The target is a virulence protein from Bacteroidales.

Target sequence: MSRGIITISETDAVTMPTAPVWMMQFEIADLFGVFSCNVRKAIRAIYKNNELNEADTMRYIRQPDGISYDVYNLELVIAIAFRICSKESALFRRFIINEISTTKRETPVTLFVSCGRSNNRWYS

Starting nanobody binder, numbered sequentially along its chain: QVQLVESGGGLVQPGGSLRLSCVASGFTFSPNSMIIYGWFRQAPGKEREGLSLILNTRGGPTSYSDSVKGRFTISRDNAKNTVYLQMNSLKPEDTAVYYCVALPVSSSSLNNYWGQGTQVTVSS

The predicted pose of the binder on its target:
């Protein structure tokens, strides 16, 4: 199964994947510009404090040779972004603000009447 | 059906304070699901401005837009499904319609819901 991975470019552009987000610890560390130990610490705190349920936010990816990797979903990645202090985590939080503000249609007033749910559109 | 209802707006003198409330209802998601709440505003003739975000799973620190940092505080009360914006030291530049936003997180998407808005007018 393909894994969605969030990245931030050299021009500070956040790229959201089309596939469901499932990121390894080191991919999250790369995303937020921190060490893997910082990410591991945040993950432990999130689960210890019952902010998110581990069974709902983590998976094991098995390989033919028996080696497995833990991957974390979008909820967990966002929770980490709100715990870590870095340029990249701030860029990511700003990206969320901008995505909330941005309409996907060219005529925002009419579209706002009927949309506001699972269809990737806003309306009030 | 999901509804967000803002209240607490009105007319206030410069230097004054207001507390906005946003009551959320109609969510059918799991009690442990992450929802990103936010406050936005739009002044006449200006683009919509994101002010701050808060996670329902964690009431920890959030980023604020530079225009309101130090004066506005976002908070939440999960028992009441309510998000607040405490606005202090209000200025005429803060005159705008203020919107509450809820963004339930899924593994692959960020979909949002908007309230109808509440008017805040700061005038001497």
């Amino acid at each position: 199964m393909s894994r969605g991975i969030i990245t931030i470019s050299e021009t500070d552009a956040v790229t959201m994947p089309t596939a469901p987000v499932w990121m390894m610890q080191f991919e999250i560390a790369d995303l937020f510009g921190v060490f893997s130990c910082n990410v591991r610490k945040a993950i432990r705190a999130i689960y210890k404090n019952n902010e998110l349920n581990e069974a709902d936010t983590m998976r094991y990816i098995r390989q033919p040779d028996g080696i497995s990797y833990d991957v974390y979903n979008l909820e967990l990645v966002i929770a980490i972004a709100f715990r870590i202090c870095s340029k990249e985590s701030a860029l990511f939080r700003r990206f969320i603000i901008n995505e909330i503000s941005t309409t996907k249609r060219e005529t925002p007033v009419t579209l706002f009447v009927s949309c506001g749910r699972s269809n990737n559109r806003w309306y009030s | 059906q999901v509804q967000l209802v803002e209240s607490g707006g009105g007319l206030v003198q410069p230097g004054g304070s207001l507390r906005l409330s946003c009551v959320a209802s109609g969510f059918t998601f799991s009690p442990n699901s992450m929802i990103i709440y936010g406050w936005f505003r739009q002044a006449p003739g200006k683009e919509r401005e994101g002010l701050s975000l808060i996670l329902n799973t964690r009431g920890g620190p959030t980023s604020y837009s530079d225009s309101v940092k130090g004066r506005f505080t976002i908070s939440r009360d999960n028992a009441k499904n309510t998000v607040y914006l405490q606005m202090n030291s209000l200025k005429p530049e803060d005159t705008a319609v203020y919107y509450c936003v809820a963004l339930p997180v899924s593994s692959s998407s960020l979909n949002n819901y908007w309230g109808q808005g509440t008017q805040v007018t700061v005038s001497s």

All structures and effects of edits below come from computational prediction, not measurement.

Binder M34, in CDR1, rests against target L52, E75, I78 and A79, and its backbone hydrogen-bonds to E75. If only variants that improve binding are worth making, does M34L qualify?

Prediction: It qualifies; predicted binding goes up, and this variant becomes the reference, the design that further edits build on. Leucine keeps the backbone bond and the contacts with E75 and I78. The pose shifts: binder P61 meets target F82, binder N112 bonds to the backbone of target I100, and binder R58 loses both its salt bridge to target E51 and its closeness to the like-charged R83. The gain may come from this reseating.

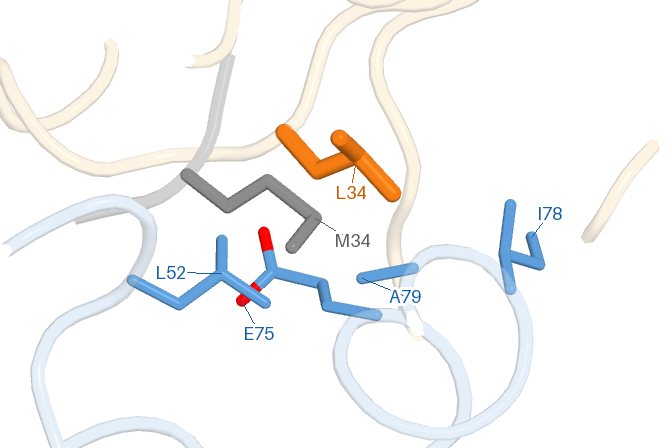
M34L beside target L52, E75, I78 and A79, with the old side chain gray, the new one orange and target residues blue. Dashes in these pictures mark polar contacts in a single prediction; only those that persist from model to model count as bonds in the text.

Binder G26, in CDR1, has no lasting target contact, while L55, in CDR2, lies against target F82. G26F/L55N: keep or toss?

Prediction: Toss; predicted binding worsens sharply. No reliable pose emerges, so there are no new contacts to inspect. A polar asparagine probably suits the F82 ring poorly, but the two edits cannot be separated here.

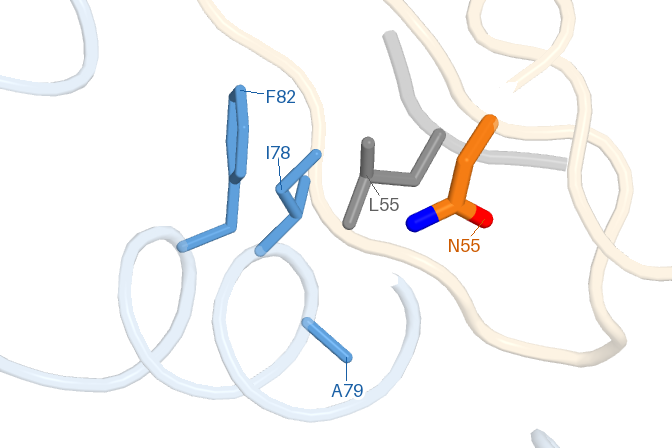
L55N with target I78, A79 and F82.

Binder L110, in CDR3, only grazes target R105, and binder G26 has no steady partner. Is G26W/L110R predicted to strengthen or weaken binding?

Prediction: Neither; predicted binding stays about the same, and the reference stands. In a shifted pose, W26 stays free of the target and R110 merely brushes target M16. That position 26 accepts a large ring here suggests L55N is the damaging half of the previous pair.

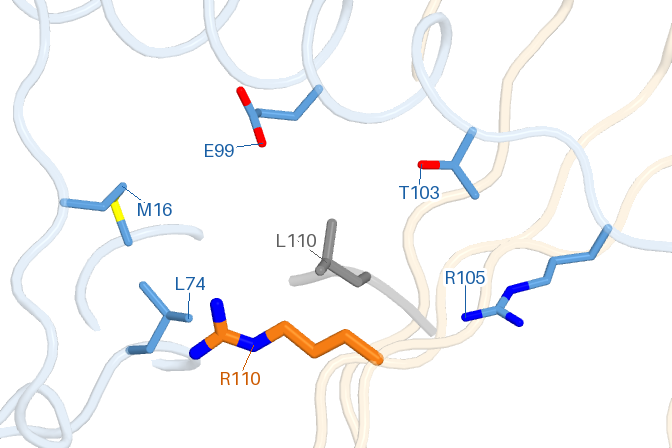
L110R with target M16, L74, E99, T103 and R105.

In CDR3, binder N111 hydrogen-bonds to target R105, while binder N112 bonds to the backbone of target I100 and T103 and leans on T103. Does N111Q/N112P qualify as an improvement?

Prediction: It does; modelled binding goes up, and both edits enter the reference. The pose shifts, leaving Q111 in faint contact with target T103 and E106, and P112 seated against I100 and T103. Proline may repay the lost hydrogen bonds by stiffening the loop and offering a nonpolar ring, though this pair alone cannot assign credit.

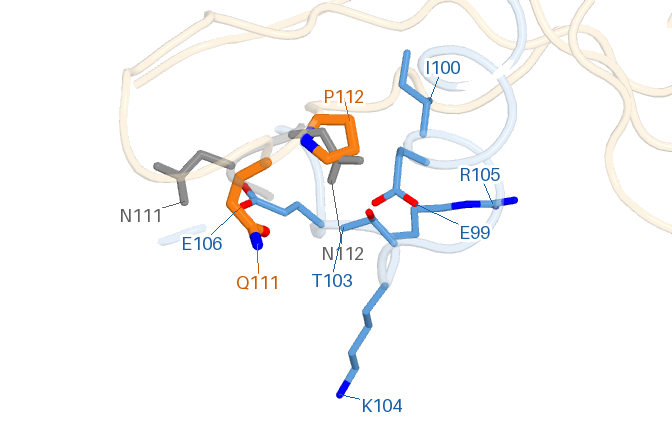
N111Q/N112P with target I100, T103, R105 and E106.

Binder S33, in CDR1, just reaches target E75. For binding, is S33K one to keep or toss?

Prediction: Either; predicted binding is essentially unaffected, so the reference keeps serine. Lysine forms a salt bridge with E75, and a shift in pose brings binder N32 against target N53. The cost of taking water away from both charges may cancel their attraction.

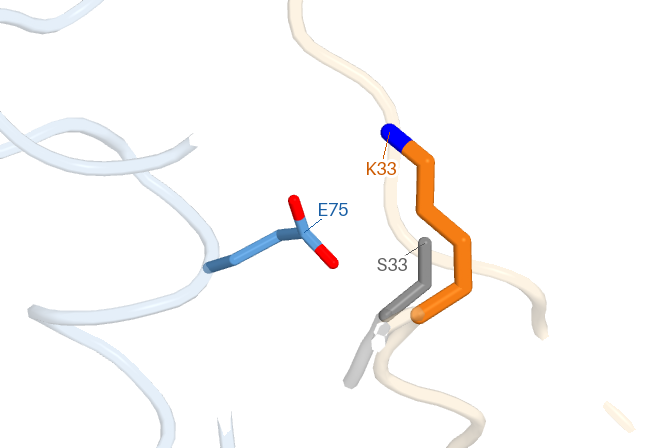
S33K with target E75.

Tyrosine would put an aromatic ring where binder S33 grazes target E75. Is S33Y predicted to strengthen or weaken binding?

Prediction: Neither; computed binding stays about level, and the reference is unchanged. Tyrosine also only skims E75, so its extra surface apparently finds little to cover.

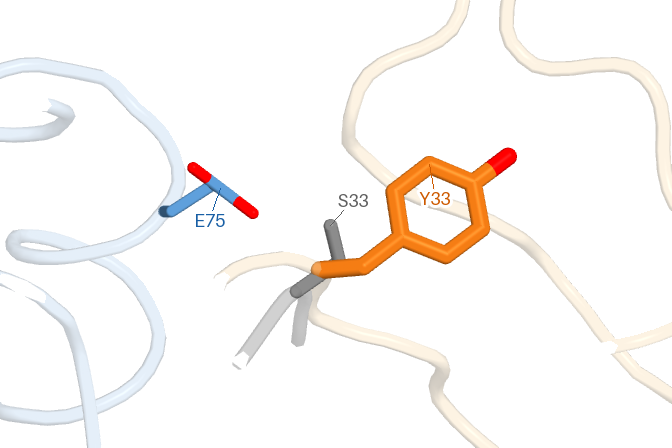
S33Y with target E75.

Binder P61, in CDR2, sits against target F82. With a budget only for improvements, does P61L qualify?

Prediction: It doesn't; predicted binding is flat, and proline stays. Leucine touches target F82 and R83, while binder N32 meets target N53 and binder S63 meets target R93. These added contacts may be too peripheral to matter.

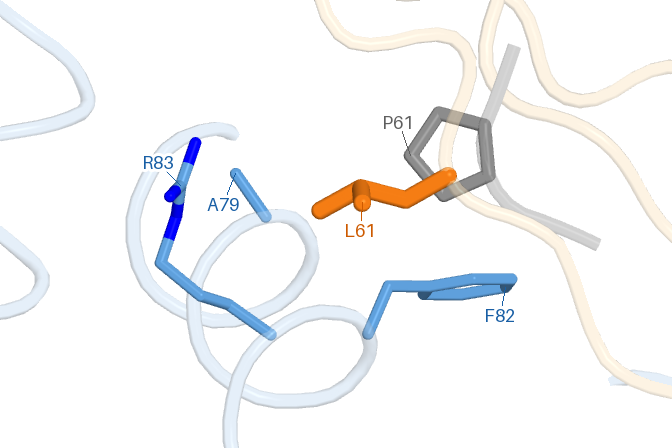
P61L with target A79, F82 and R83.

Binder L103, in CDR3, makes a hydrophobic contact with target I100. L103S: keep or toss?

Prediction: Keep; predicted binding improves, and L103S joins the reference. Serine has no steady target contact, but the pose shifts. Binder S107 settles against target P20 and pairs backbone to backbone with V21, and binder L34 reaches target L52. Meanwhile binder I36 leaves target I96, and binder P61 loosens from target F82. The smaller side chain probably lets CDR3 lie more favorably on the target.

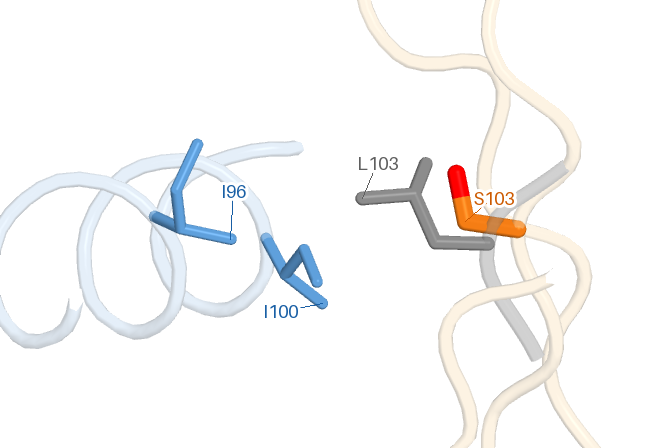
L103S with target I96 and I100.

Neither binder P31, in CDR1, nor Q111, in CDR3, steadily touches the target in this reference. Is P31T/Q111N predicted to strengthen or weaken binding?

Prediction: It is predicted to weaken it, so both edits are dropped. T31 has no lasting contact. Binder N111, S108 and L110 meet target P108, F112 and L111, respectively, but binder S107 loses target P20 and V21, and binder L34 loses target L52. The lost contacts may be worth more than the new ones, and either edit could be responsible.

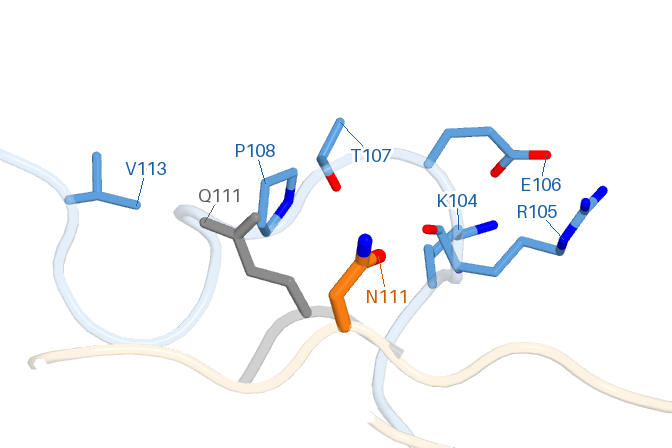
Q111N with target K104, R105, E106, T107, P108 and V113.

Binder R58, in CDR2, makes backbone hydrogen bonds to target E51 and R83, with its positive charge close to that of R83. Does R58S make the cut as an improvement?

Prediction: It doesn't; modelled binding is flat, and arginine stays. Serine hydrogen-bonds to both partners without the like charge, while binder L34 loses target L52. Small gains and losses may offset each other.

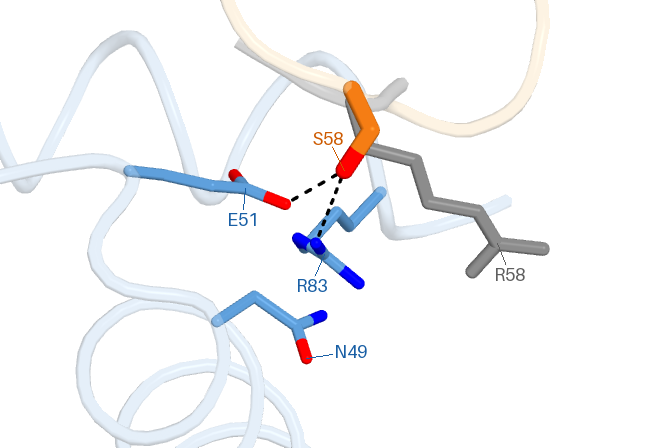
R58S with target N49, E51 and R83.

Binder S33 now brushes target L52 and E75. S33R: keep or toss?

Prediction: Either; expected binding hardly moves, and the reference stands. Arginine forms a salt bridge with E75, as lysine does. A charge pair at this spot seems to earn no more than it costs in hydration and side-chain freedom.

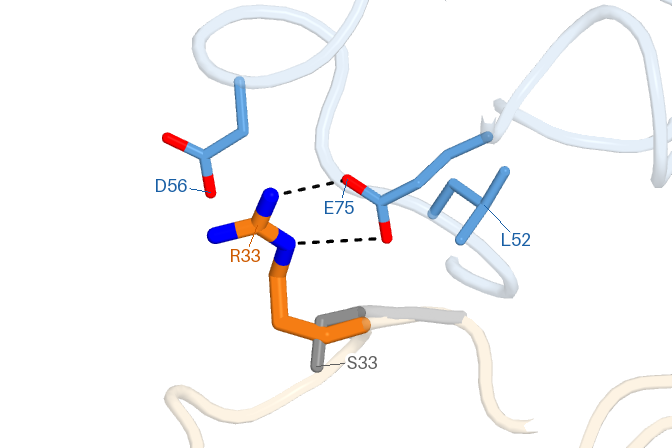
S33R with target L52, D56 and E75.

With binder S33 lightly touching target L52 and E75, and binder Q111 lacking a steady partner, is S33R/Q111N predicted to strengthen or weaken binding?

Prediction: Neither; predicted binding is about the same, and neither edit is carried forward. R33 again pairs with E75, and N111 has no lasting contact. Binder P61 gains target R83, while binder S107 slips off target P20. Since Q111N looks harmless here, P31T is the likelier cause of the loss with P31T/Q111N, perhaps through a looser CDR1.

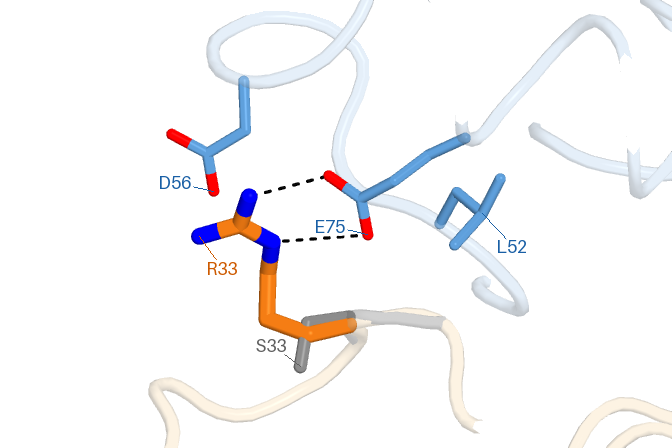
S33R, from S33R/Q111N, with target L52, D56 and E75.

Binder P61 now only skims target F82, R83, I84, C85 and R93. If the budget covers only better binders, does P61Y qualify?

Prediction: It doesn't; computed binding is flat, so the reference holds. Tyrosine lies against F82 and R83 and hydrogen-bonds to R83, and the shifted pose brings binder S63 onto target F82. As with leucine, added contact here brings no evident benefit.

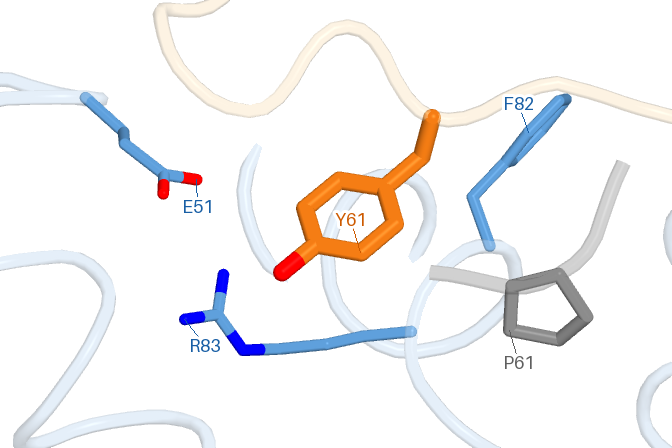
P61Y with target E51, F82 and R83, the old binder laid onto the new pose.

Binder I36, in CDR1, nestles against target I78. I36M: keep or toss?

Prediction: Toss; predicted binding worsens. Methionine reaches target I96 and I100 instead of I78, while binder L110 loses target I96 and binder S107 loses target P20. The longer, flexible chain may intrude on space that CDR3 uses, where compact, branched isoleucine does not.

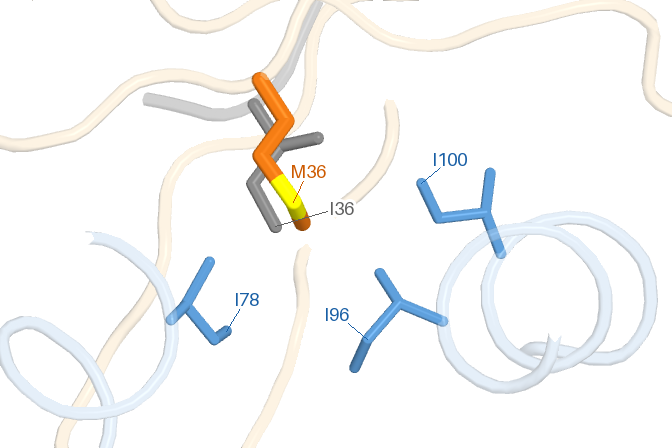
I36M with target I78, I96 and I100.

Binder P61 grazes the target around F82 and R83. Binder S107, in CDR3, rests on target P20 and shares a backbone hydrogen bond with V21. Is P61M/S107V predicted to strengthen or weaken binding?

Prediction: It is predicted to weaken it, and the reference stays. M61 lies against F82, and V107 keeps both of serine's interactions, so the contacts do not explain the loss. Tolerance of leucine and tyrosine at position 61 casts suspicion on S107V, without isolating it.

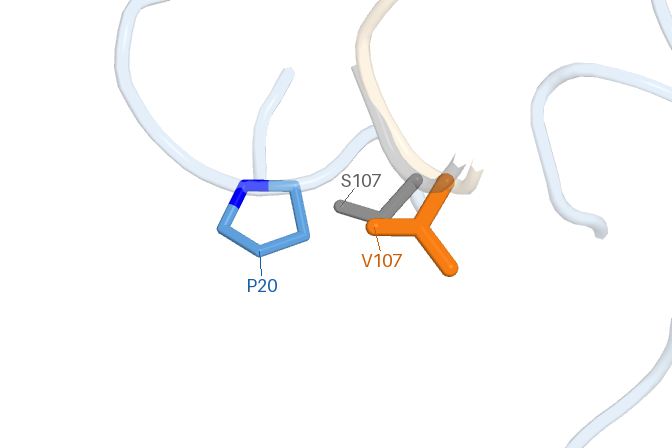
S107V with target P20.

Binder L53, in CDR2, sits among target F82, I96, I97 and I100. Does L53N qualify as an improvement?

Prediction: It doesn't; predicted binding drops steeply, and leucine stays. The variant cannot be placed on the target with confidence. Asparagine would put an amide among nonpolar side chains that cannot hydrogen-bond to it, which likely disrupts the core of the interface.

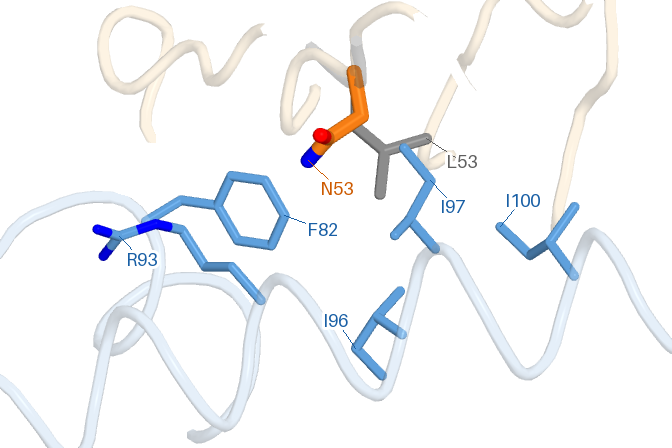
L53N with target F82, R93, I96, I97 and I100, the variant laid onto the reference pose.

Binder P112, in CDR3, leans on target T103. P112N, which restores the starting residue: keep or toss?

Prediction: Toss; modelled binding worsens. Asparagine keeps that contact and adds a hydrogen bond to T103, but the pose shifts. Binder S107 loses target P20 and V21, and binder L110 loses target I96. This single edit shows that proline contributes, probably by holding CDR3 in a shape that supports contacts elsewhere along the loop.

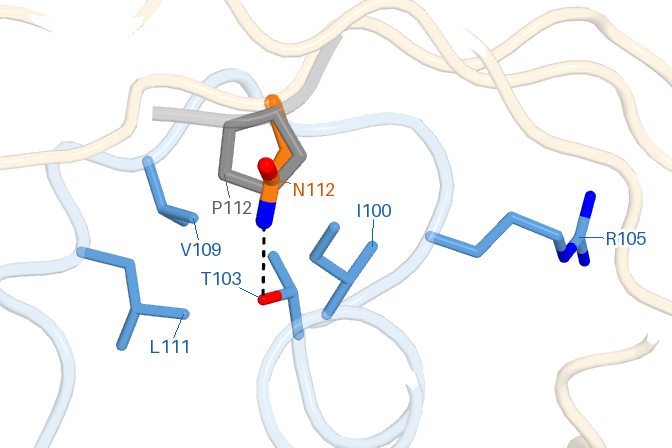
P112N with target I100, T103, R105, V109 and L111.

The best design of the series is M34L/L103S/N111Q/N112P. Its predicted binding is far better than that of the start, and its interface is modelled with confidence.

Final sequence: QVQLVESGGGLVQPGGSLRLSCVASGFTFSPNSLIIYGWFRQAPGKEREGLSLILNTRGGPTSYSDSVKGRFTISRDNAKNTVYLQMNSLKPEDTAVYYCVASPVSSSSLQPYWGQGTQVTVSS

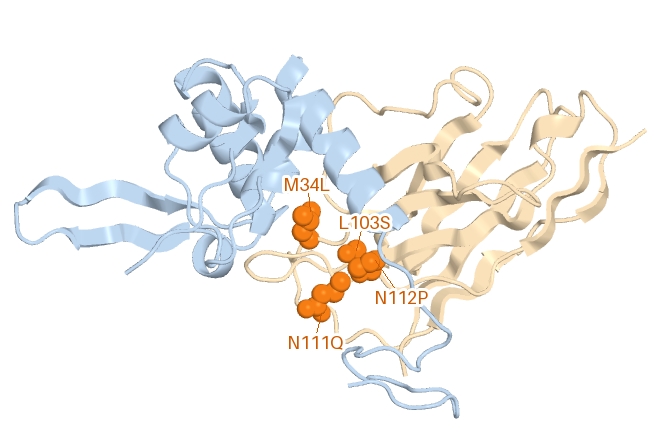
The whole final complex, target pale blue and binder pale orange, with the side chains of M34L/L103S/N111Q/N112P as orange spheres.

For this target, the predictions favor nonpolar side chains covering the helical surface formed by I78, F82, I96, I97 and I100. Binder L53 is the clearest case, and L55 probably plays a similar part. Shape matters too: leucine at binder position 34 and isoleucine at 36 each outrank methionine. Binder F40, V101, V105, L110 and W114 complete the modelled hydrophobic face, though none is tested alone. In CDR3, the predictions favor small serine over leucine at 103 and proline at 112, apparently to keep binder S107 against target P20 and V21.

They argue against a polar residue at binder position 53 and, less certainly, against asparagine at 55, valine at 107 or threonine in place of P31. They give no reward for a salt bridge from position 33, a larger side chain at 61 or removal of the charge at 58. A well-fitted hydrophobic core and well-seated loops appear to count for more than extra contacts around the edge.